# Side-chain swaps in a nanobody designed against an Undibacterium arsenate reductase family protein

Target, an arsenate reductase family protein from Undibacterium: MTITIYHNPRCSKSRETLALAEAIASNQQRQLIVVEYLKQPLNEDELRHLWQQTGESLDAFVRTSEEEFATNNLSLADADKVFSAMAVAPKLMQRPVVVVDGRAVICRPPEKIHSLFAEAV

Starting binder, a 120-residue nanobody (VHH): QVQLQESGGGLVQPGGSLRLSCAASGLKSSTNYMSWYRQAPGKERELVATTYSRGDYRQYADSVKGRFTISRDNAKNTVSLQMNSLKPEDTAVYYCNLKEYYDGSFNSYWGQGTQVTVSS

Structure prediction before any mutation:
Amino acid sequence: MTITIYHNPRCSKSRETLALAEAIASNQQRQLIVVEYLKQPLNEDELRHLWQQTGESLDAFVRTSEEEFATNNLSLADADKVFSAMAVAPKLMQRPVVVVDGRAVICRPPEKIHSLFAEAV
Amino acid sequence: QVQLQESGGGLVQPGGSLRLSCAASGLKSSTNYMSWYRQAPGKERELVATTYSRGDYRQYADSVKGRFTISRDNAKNTVSLQMNSLKPEDTAVYYCNLKEYYDGSFNSYWGQGTQVTVSS
């Protein structure tokens, strides 16, 4: 069973989430995969799949305040155009994103990672 | 210096109950996991239960689900483990563990352990 984190080392929330993921992986003896998505960008199909795994609206997955959102004339109404742009401008993707067992969470704040491991009371 | 003080261990008959407590002092931050581990003779130390300083996150080993309940009091930096329906296989030294987040990483600290013995 694997924990995957889509990580930006320059982002403090991403760094804190990585520390949480490391603690969980050690505690549960799980493999941790760290993907620096700015250096190894996801392609359009991978981005769409990752977004679907979050179950979030597109506005949560896309950093609409980034310059590339405006310069590419993007709109949340045109998801295909957003994913095409994100594949070549990965800064458009919200971070960090953590994936476990086909379910993903945008960890803002970082402790949202725990929802991937929470047990029903 | 971080210090962990466990209490509440002892001898109990099968089907009985015990409540373990661990008080932490000397913490540098309020962001942490507090956990219980156990180690039986000749076996590896295993996680029993864990909780995080925020929210309602709790995790249990499968072998104790439904019988053990972890709880914490953040004002006192105390974690407790209510152990019900105890079985001989629960016999072990139980260790409190704190993983405290500061300076960009988690730092792990261990208590001295408290013996739990379940025997008729």

The site comprised a helical stretch of the target from Glu16 to Gln28, the helical residues Glu111, His114 and Phe117, and adjoining loops. Residues are numbered sequentially along each chain, without an antibody numbering scheme. All structures and outcomes here were computed, and none was measured in an assay. Each round applied one or more swaps to the incumbent, the best design up to that point, and was judged against it.

## 1. p.Tyr57Gln

The CDR2 swap p.Tyr57Gln produced a large predicted loss. The binder's Tyr57 had rested against the target's His114 and Phe117, and the variant could not be placed reliably on the target. A flexible amide probably could not replace the broad face that tyrosine offered these rings. The starting design remained the incumbent.

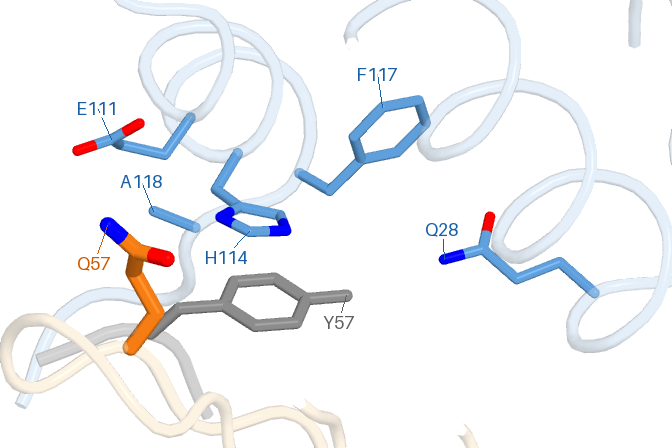
The p.Tyr57Gln variant overlaid on the earlier pose, with the old side chain gray, the new one orange, and target residues including His114 and Phe117 blue. Each close-up shows one of several predicted models, with close polar atoms joined by dashes; the text counts only contacts that most of the models share.

## 2. p.Tyr33Thr

In CDR1, p.Tyr33Thr was expected to hurt binding severely and was discarded. Tyr33 had packed against the target's Leu20 and His114 and hydrogen-bonded to the latter. With threonine, no dependable binding pose emerged. Threonine retains a hydroxyl, but presumably lacked the reach and surface to serve either role.

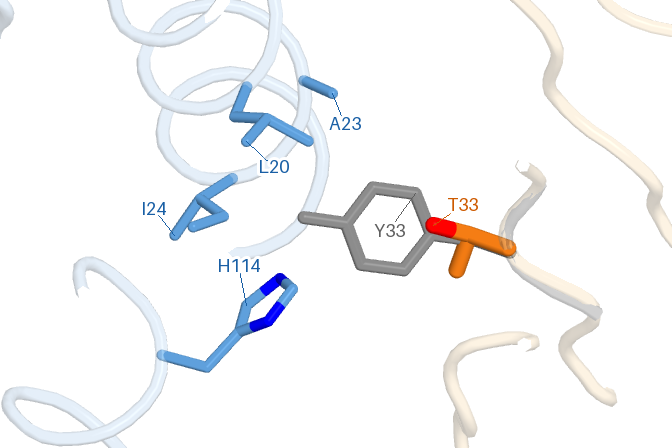
The p.Tyr33Thr variant overlaid on the earlier pose, beside target Leu20, Ala23, Ile24 and His114.

## 3. p.Asn32Tyr

The CDR1 swap p.Asn32Tyr gave a predicted gain and became the incumbent. Neither residue at this position touched the target consistently, but the binder's neighboring Thr31 acquired a hydrogen bond to the target's Glu16. The larger side chain may have acted indirectly by adjusting the loop.

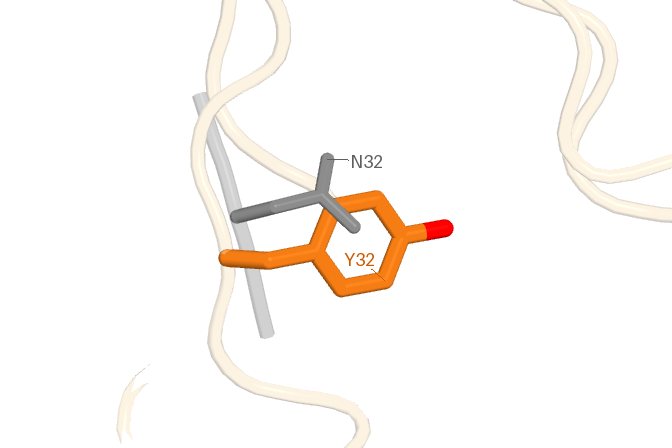
The p.Asn32Tyr swap, with no target residue near enough to draw.

## 4. p.Tyr33Phe

With p.Tyr33Phe, the predicted loss was large, and tyrosine was retained. In the incumbent, Tyr33 lay against the target's Leu20, Ala23 and His114 and hydrogen-bonded to His114. Phenylalanine lacks only the hydroxyl, yet the modelled pose became unreliable. Together with round 2, this suggested that the position needed both the ring and the hydroxyl at its tip.

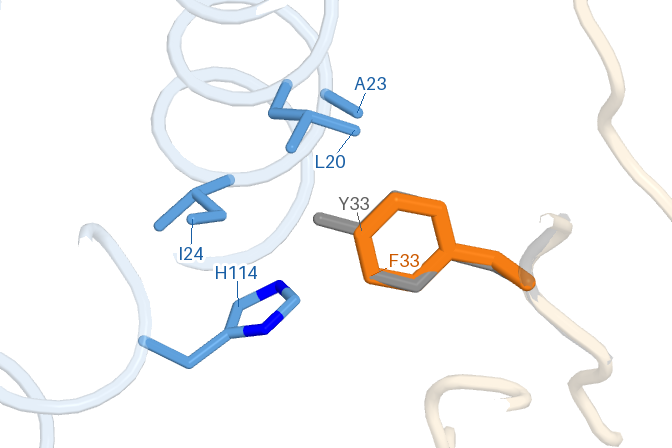
The p.Tyr33Phe variant superposed on the earlier pose, with target Leu20, Ala23, Ile24 and His114.

## 5. p.Arg58Gln

Predicted binding was essentially unchanged by p.Arg58Gln in CDR2, so the incumbent stood. Arg58 had only grazed the target's Glu119, and glutamine made no persistent contact. The positive charge apparently contributed little here.

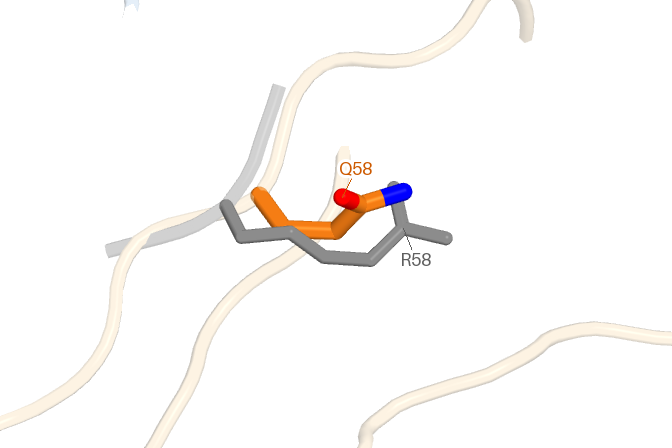
The p.Arg58Gln swap, with no target residue within drawing range.

## 6. p.Tyr52Gln + p.Tyr57Leu + p.Tyr101Phe

The combination p.Tyr52Gln + p.Tyr57Leu + p.Tyr101Phe brought a large predicted loss and was dropped. In CDR2, Tyr52 had contacted the target's Leu20, Glu111 and His114, while Tyr57 lay against His114. Tyr101 in CDR3 had covered the target's Glu16 and Ala19. The variant had no trustworthy pose. Removing the rings around His114 was a plausible cause, but the effects of the swaps could not be separated.

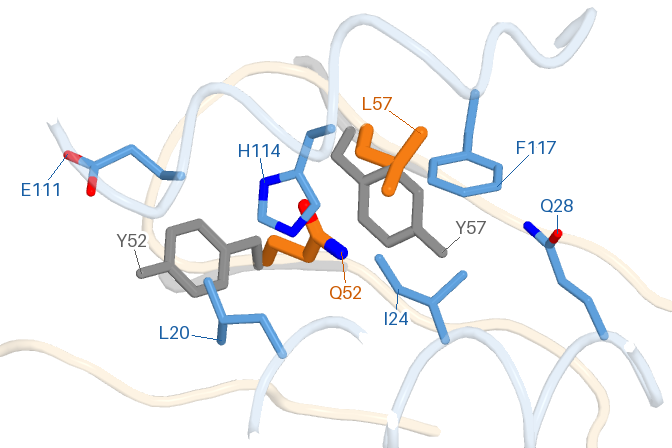
The p.Tyr52Gln and p.Tyr57Leu swaps overlaid on the earlier pose, near target residues including Leu20, Glu111 and His114.

## 7. p.Arg58Lys

The swap p.Arg58Lys was predicted to be about neutral and was not adopted. Lysine preserved the charge and, like arginine, merely brushed the target's Glu119. As glutamine had also been tolerated, position 58 appeared peripheral.

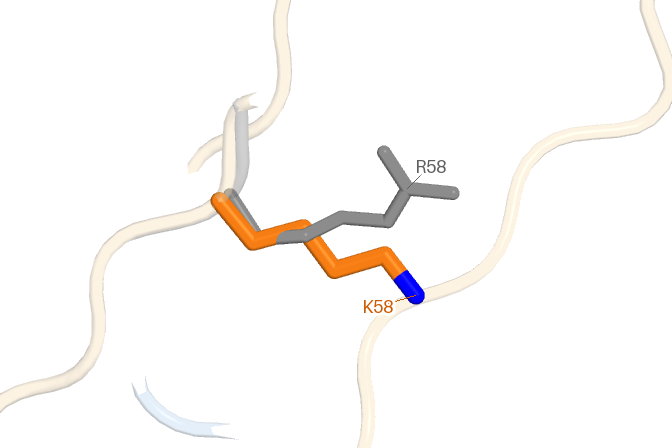
The p.Arg58Lys swap, with no target residue close enough to show.

## 8. p.Thr31Ile + p.Gly55Glu + p.Asn107Glu

Together, p.Thr31Ile + p.Gly55Glu + p.Asn107Glu were expected to help, and all three were carried forward. In CDR1, Ile31 gave up threonine's hydrogen bond to the target's Glu16 and barely reached that residue. In CDR2, where glycine had made no stable contact, Glu55 packed against the target's Glu111 and hydrogen-bonded to His114. Position 107 in CDR3 had no lasting contact before or after.

Elsewhere, the binder's Tyr52 gained a hydrogen bond to Glu111, and its Lys99 packed against the target's Asn27. Packing was lost between binder Gln59 and target Gln28, and between binder Tyr101 and target Glu16. A carboxylate is a good partner for histidine, making Glu55 a plausible contributor, but no swap was tested alone.

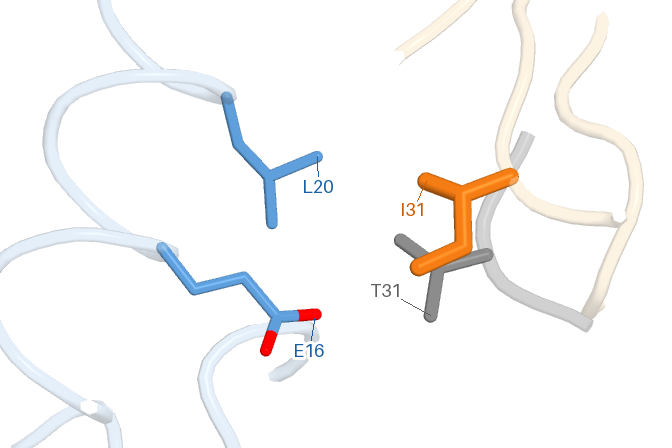
The p.Thr31Ile swap beside target Glu16 and Leu20.

## 9. p.Asp56Lys

The CDR2 charge reversal p.Asp56Lys led to a predicted loss and was rejected. Neither side chain engaged the target steadily. The binder's Glu55 gained packing against the target's His114, and Tyr57 gained a hydrogen bond to the target's Gln28, so the contacts did not explain the loss.

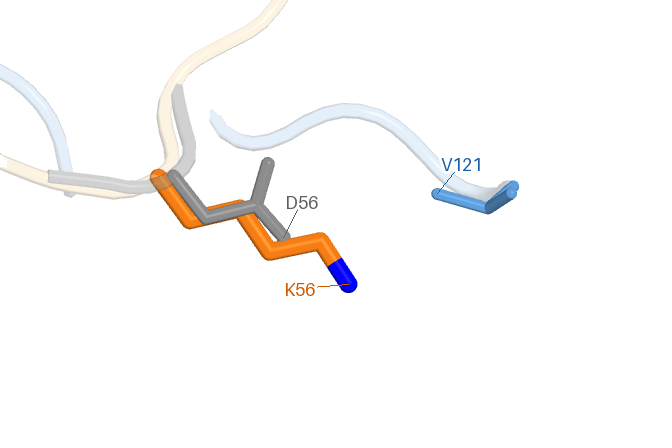
The p.Asp56Lys swap with target Val121.

## 10. p.Arg54Val

Also in CDR2, p.Arg54Val was expected to hurt, and arginine stayed. Arg54, salt-bridged to the target's Glu111 in the starting design, touched it only lightly in the incumbent. Valine made no sustained contact, and Tyr52 lost its hydrogen bond to Glu111, although framework Tyr37 gained one to the backbone of the target's Asn27. The long, positive side chain may have supported the arrangement around Glu111.

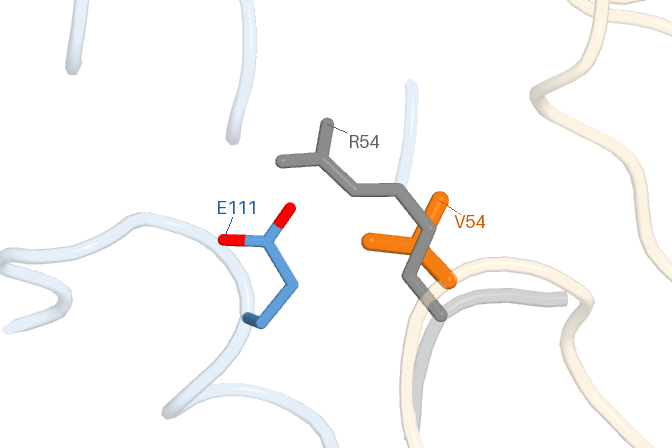
The p.Arg54Val swap next to target Glu111.

## 11. p.Lys99Asn

For p.Lys99Asn in CDR3, the result was a predicted loss, leaving the incumbent in place. Lys99 had lain along the target's Ala23 and Asn27 and hydrogen-bonded to Asn27. Asparagine scarcely reached Ala23 and was probably too short to provide either the packing or the bond. A new hydrogen bond from binder Tyr57 to target Gln28 did not compensate.

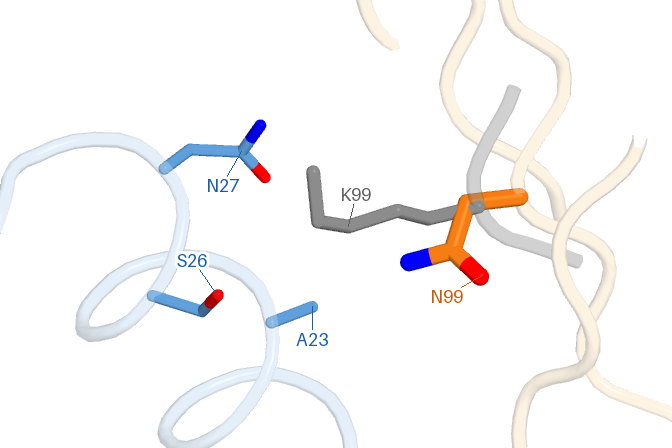
The p.Lys99Asn swap facing target Ala23, Ser26 and Asn27.

## 12. p.Ser108Asp

The CDR3 swap p.Ser108Asp yielded a predicted gain and entered the incumbent. Neither serine nor aspartate contacted the target consistently, so the interface offered no direct explanation. An effect on loop conformation was possible but unconfirmed.

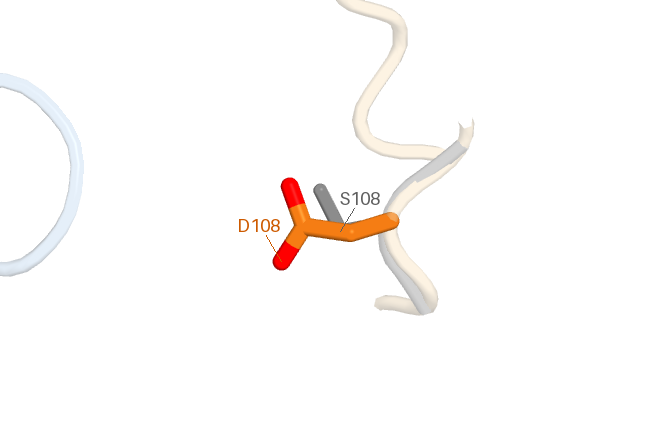
The p.Ser108Asp swap, with no target residue near enough to appear.

## 13. p.Tyr52Phe

The swap p.Tyr52Phe caused a large predicted loss and was set aside. Phenylalanine preserved tyrosine's packing against the target's Leu20, Glu111 and His114, but could not hydrogen-bond to Glu111. Added packing between the binder's Glu55 and His114 did not offset this. The hydroxyl therefore appeared important, probably as a donor to the carboxylate.

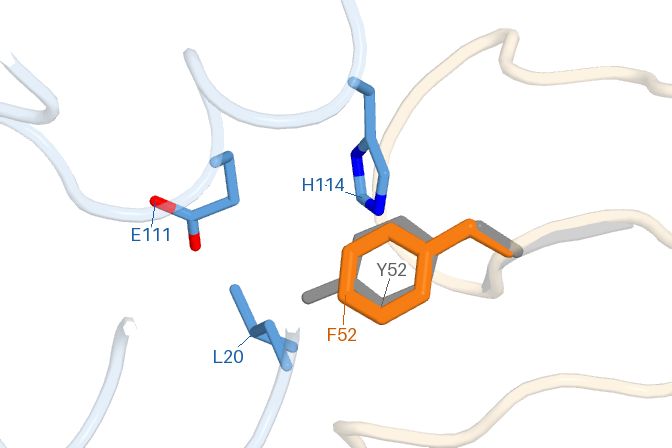
The p.Tyr52Phe swap among target Leu20, Glu111 and His114.

## 14. p.Tyr52Leu

At the same position, p.Tyr52Leu was expected to hurt greatly, and tyrosine was kept. Leucine removed both the hydroxyl that bonded to the target's Glu111 and the ring that met Leu20 and His114. Unlike phenylalanine, it gave no reliable pose, suggesting that the ring helped seat the binder.

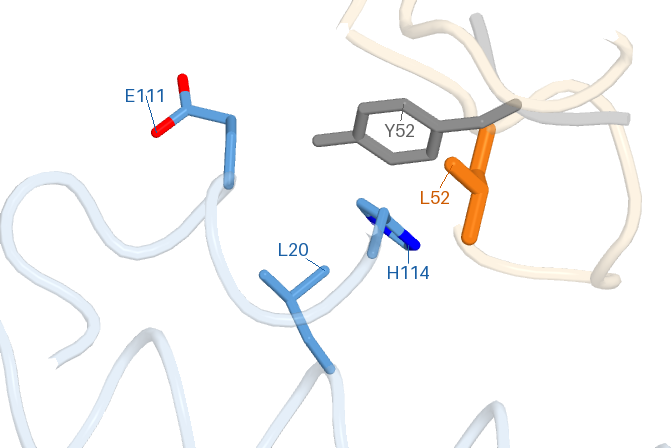
The p.Tyr52Leu variant overlaid on the earlier pose, with target Leu20, Glu111 and His114.

## 15. p.Gly104His

In CDR3, p.Gly104His made no appreciable predicted difference and was not retained. Glycine had lightly touched the target's Ala19, whereas histidine formed no stable contact. This position appeared to lie at the margin of the interface.

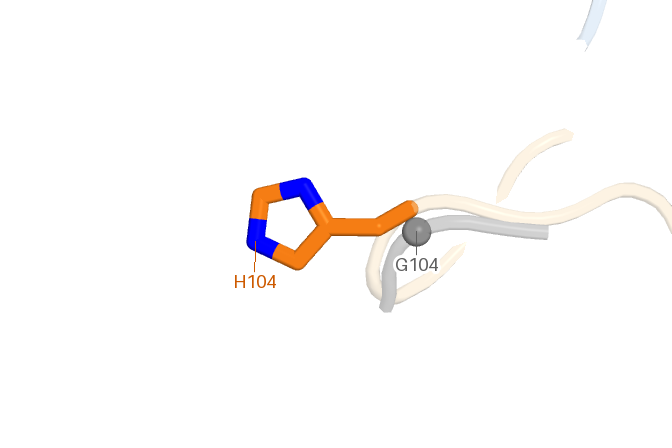
The p.Gly104His swap, with no target residue close enough to draw.

## Final design and target preferences

The best design came from round 12 and carried p.Thr31Ile + p.Asn32Tyr + p.Gly55Glu + p.Asn107Glu + p.Ser108Asp. It showed a large predicted gain over the start, with a confidently modelled interface.

Final binder: QVQLQESGGGLVQPGGSLRLSCAASGLKSSIYYMSWYRQAPGKERELVATTYSREDYRQYADSVKGRFTISRDNAKNTVSLQMNSLKPEDTAVYYCNLKEYYDGSFEDYWGQGTQVTVSS

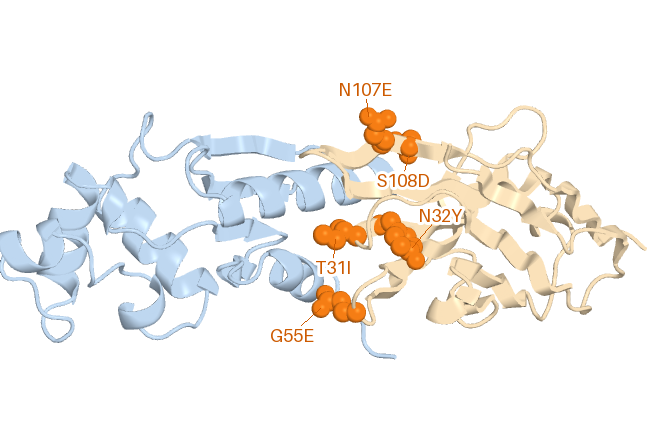
The final complex, with the target pale blue, the binder pale orange, and side chains differing from the start shown as orange spheres.

The predictions favored tyrosines around the target's Leu20 and His114. Binder positions 33 and 52 each appeared to need a ring and a hydroxyl, bonding to His114 and Glu111, respectively. Tyr57, which packed against His114 and finally hydrogen-bonded to the target's Gln28, was strongly preferred to glutamine. Long, basic side chains were favored at 54, salt-bridged to Glu111 in the final model, and at 99, reaching the target's Asn27. Glu55 supplied another partner for His114, although its individual contribution remained unknown.

Other modelled contacts were not tested individually. The binder's Tyr101 and Phe106 covered the target's Ala19, with Phe106 extending to Leu20 and Ala23. Framework Tyr37 and Leu47 met Asn27, while binder Gln59 engaged target Phe117 and binder Lys65 formed a salt bridge with target Glu119.

Away from direct contact, the predictions favored Tyr32 and Asp108, and tolerated the swaps tried at 58 and 104. They argued against lysine at 56, shortening the side chains at 54 or 99, and above all replacing Tyr33, Tyr52 or Tyr57, even with phenylalanine at the first two.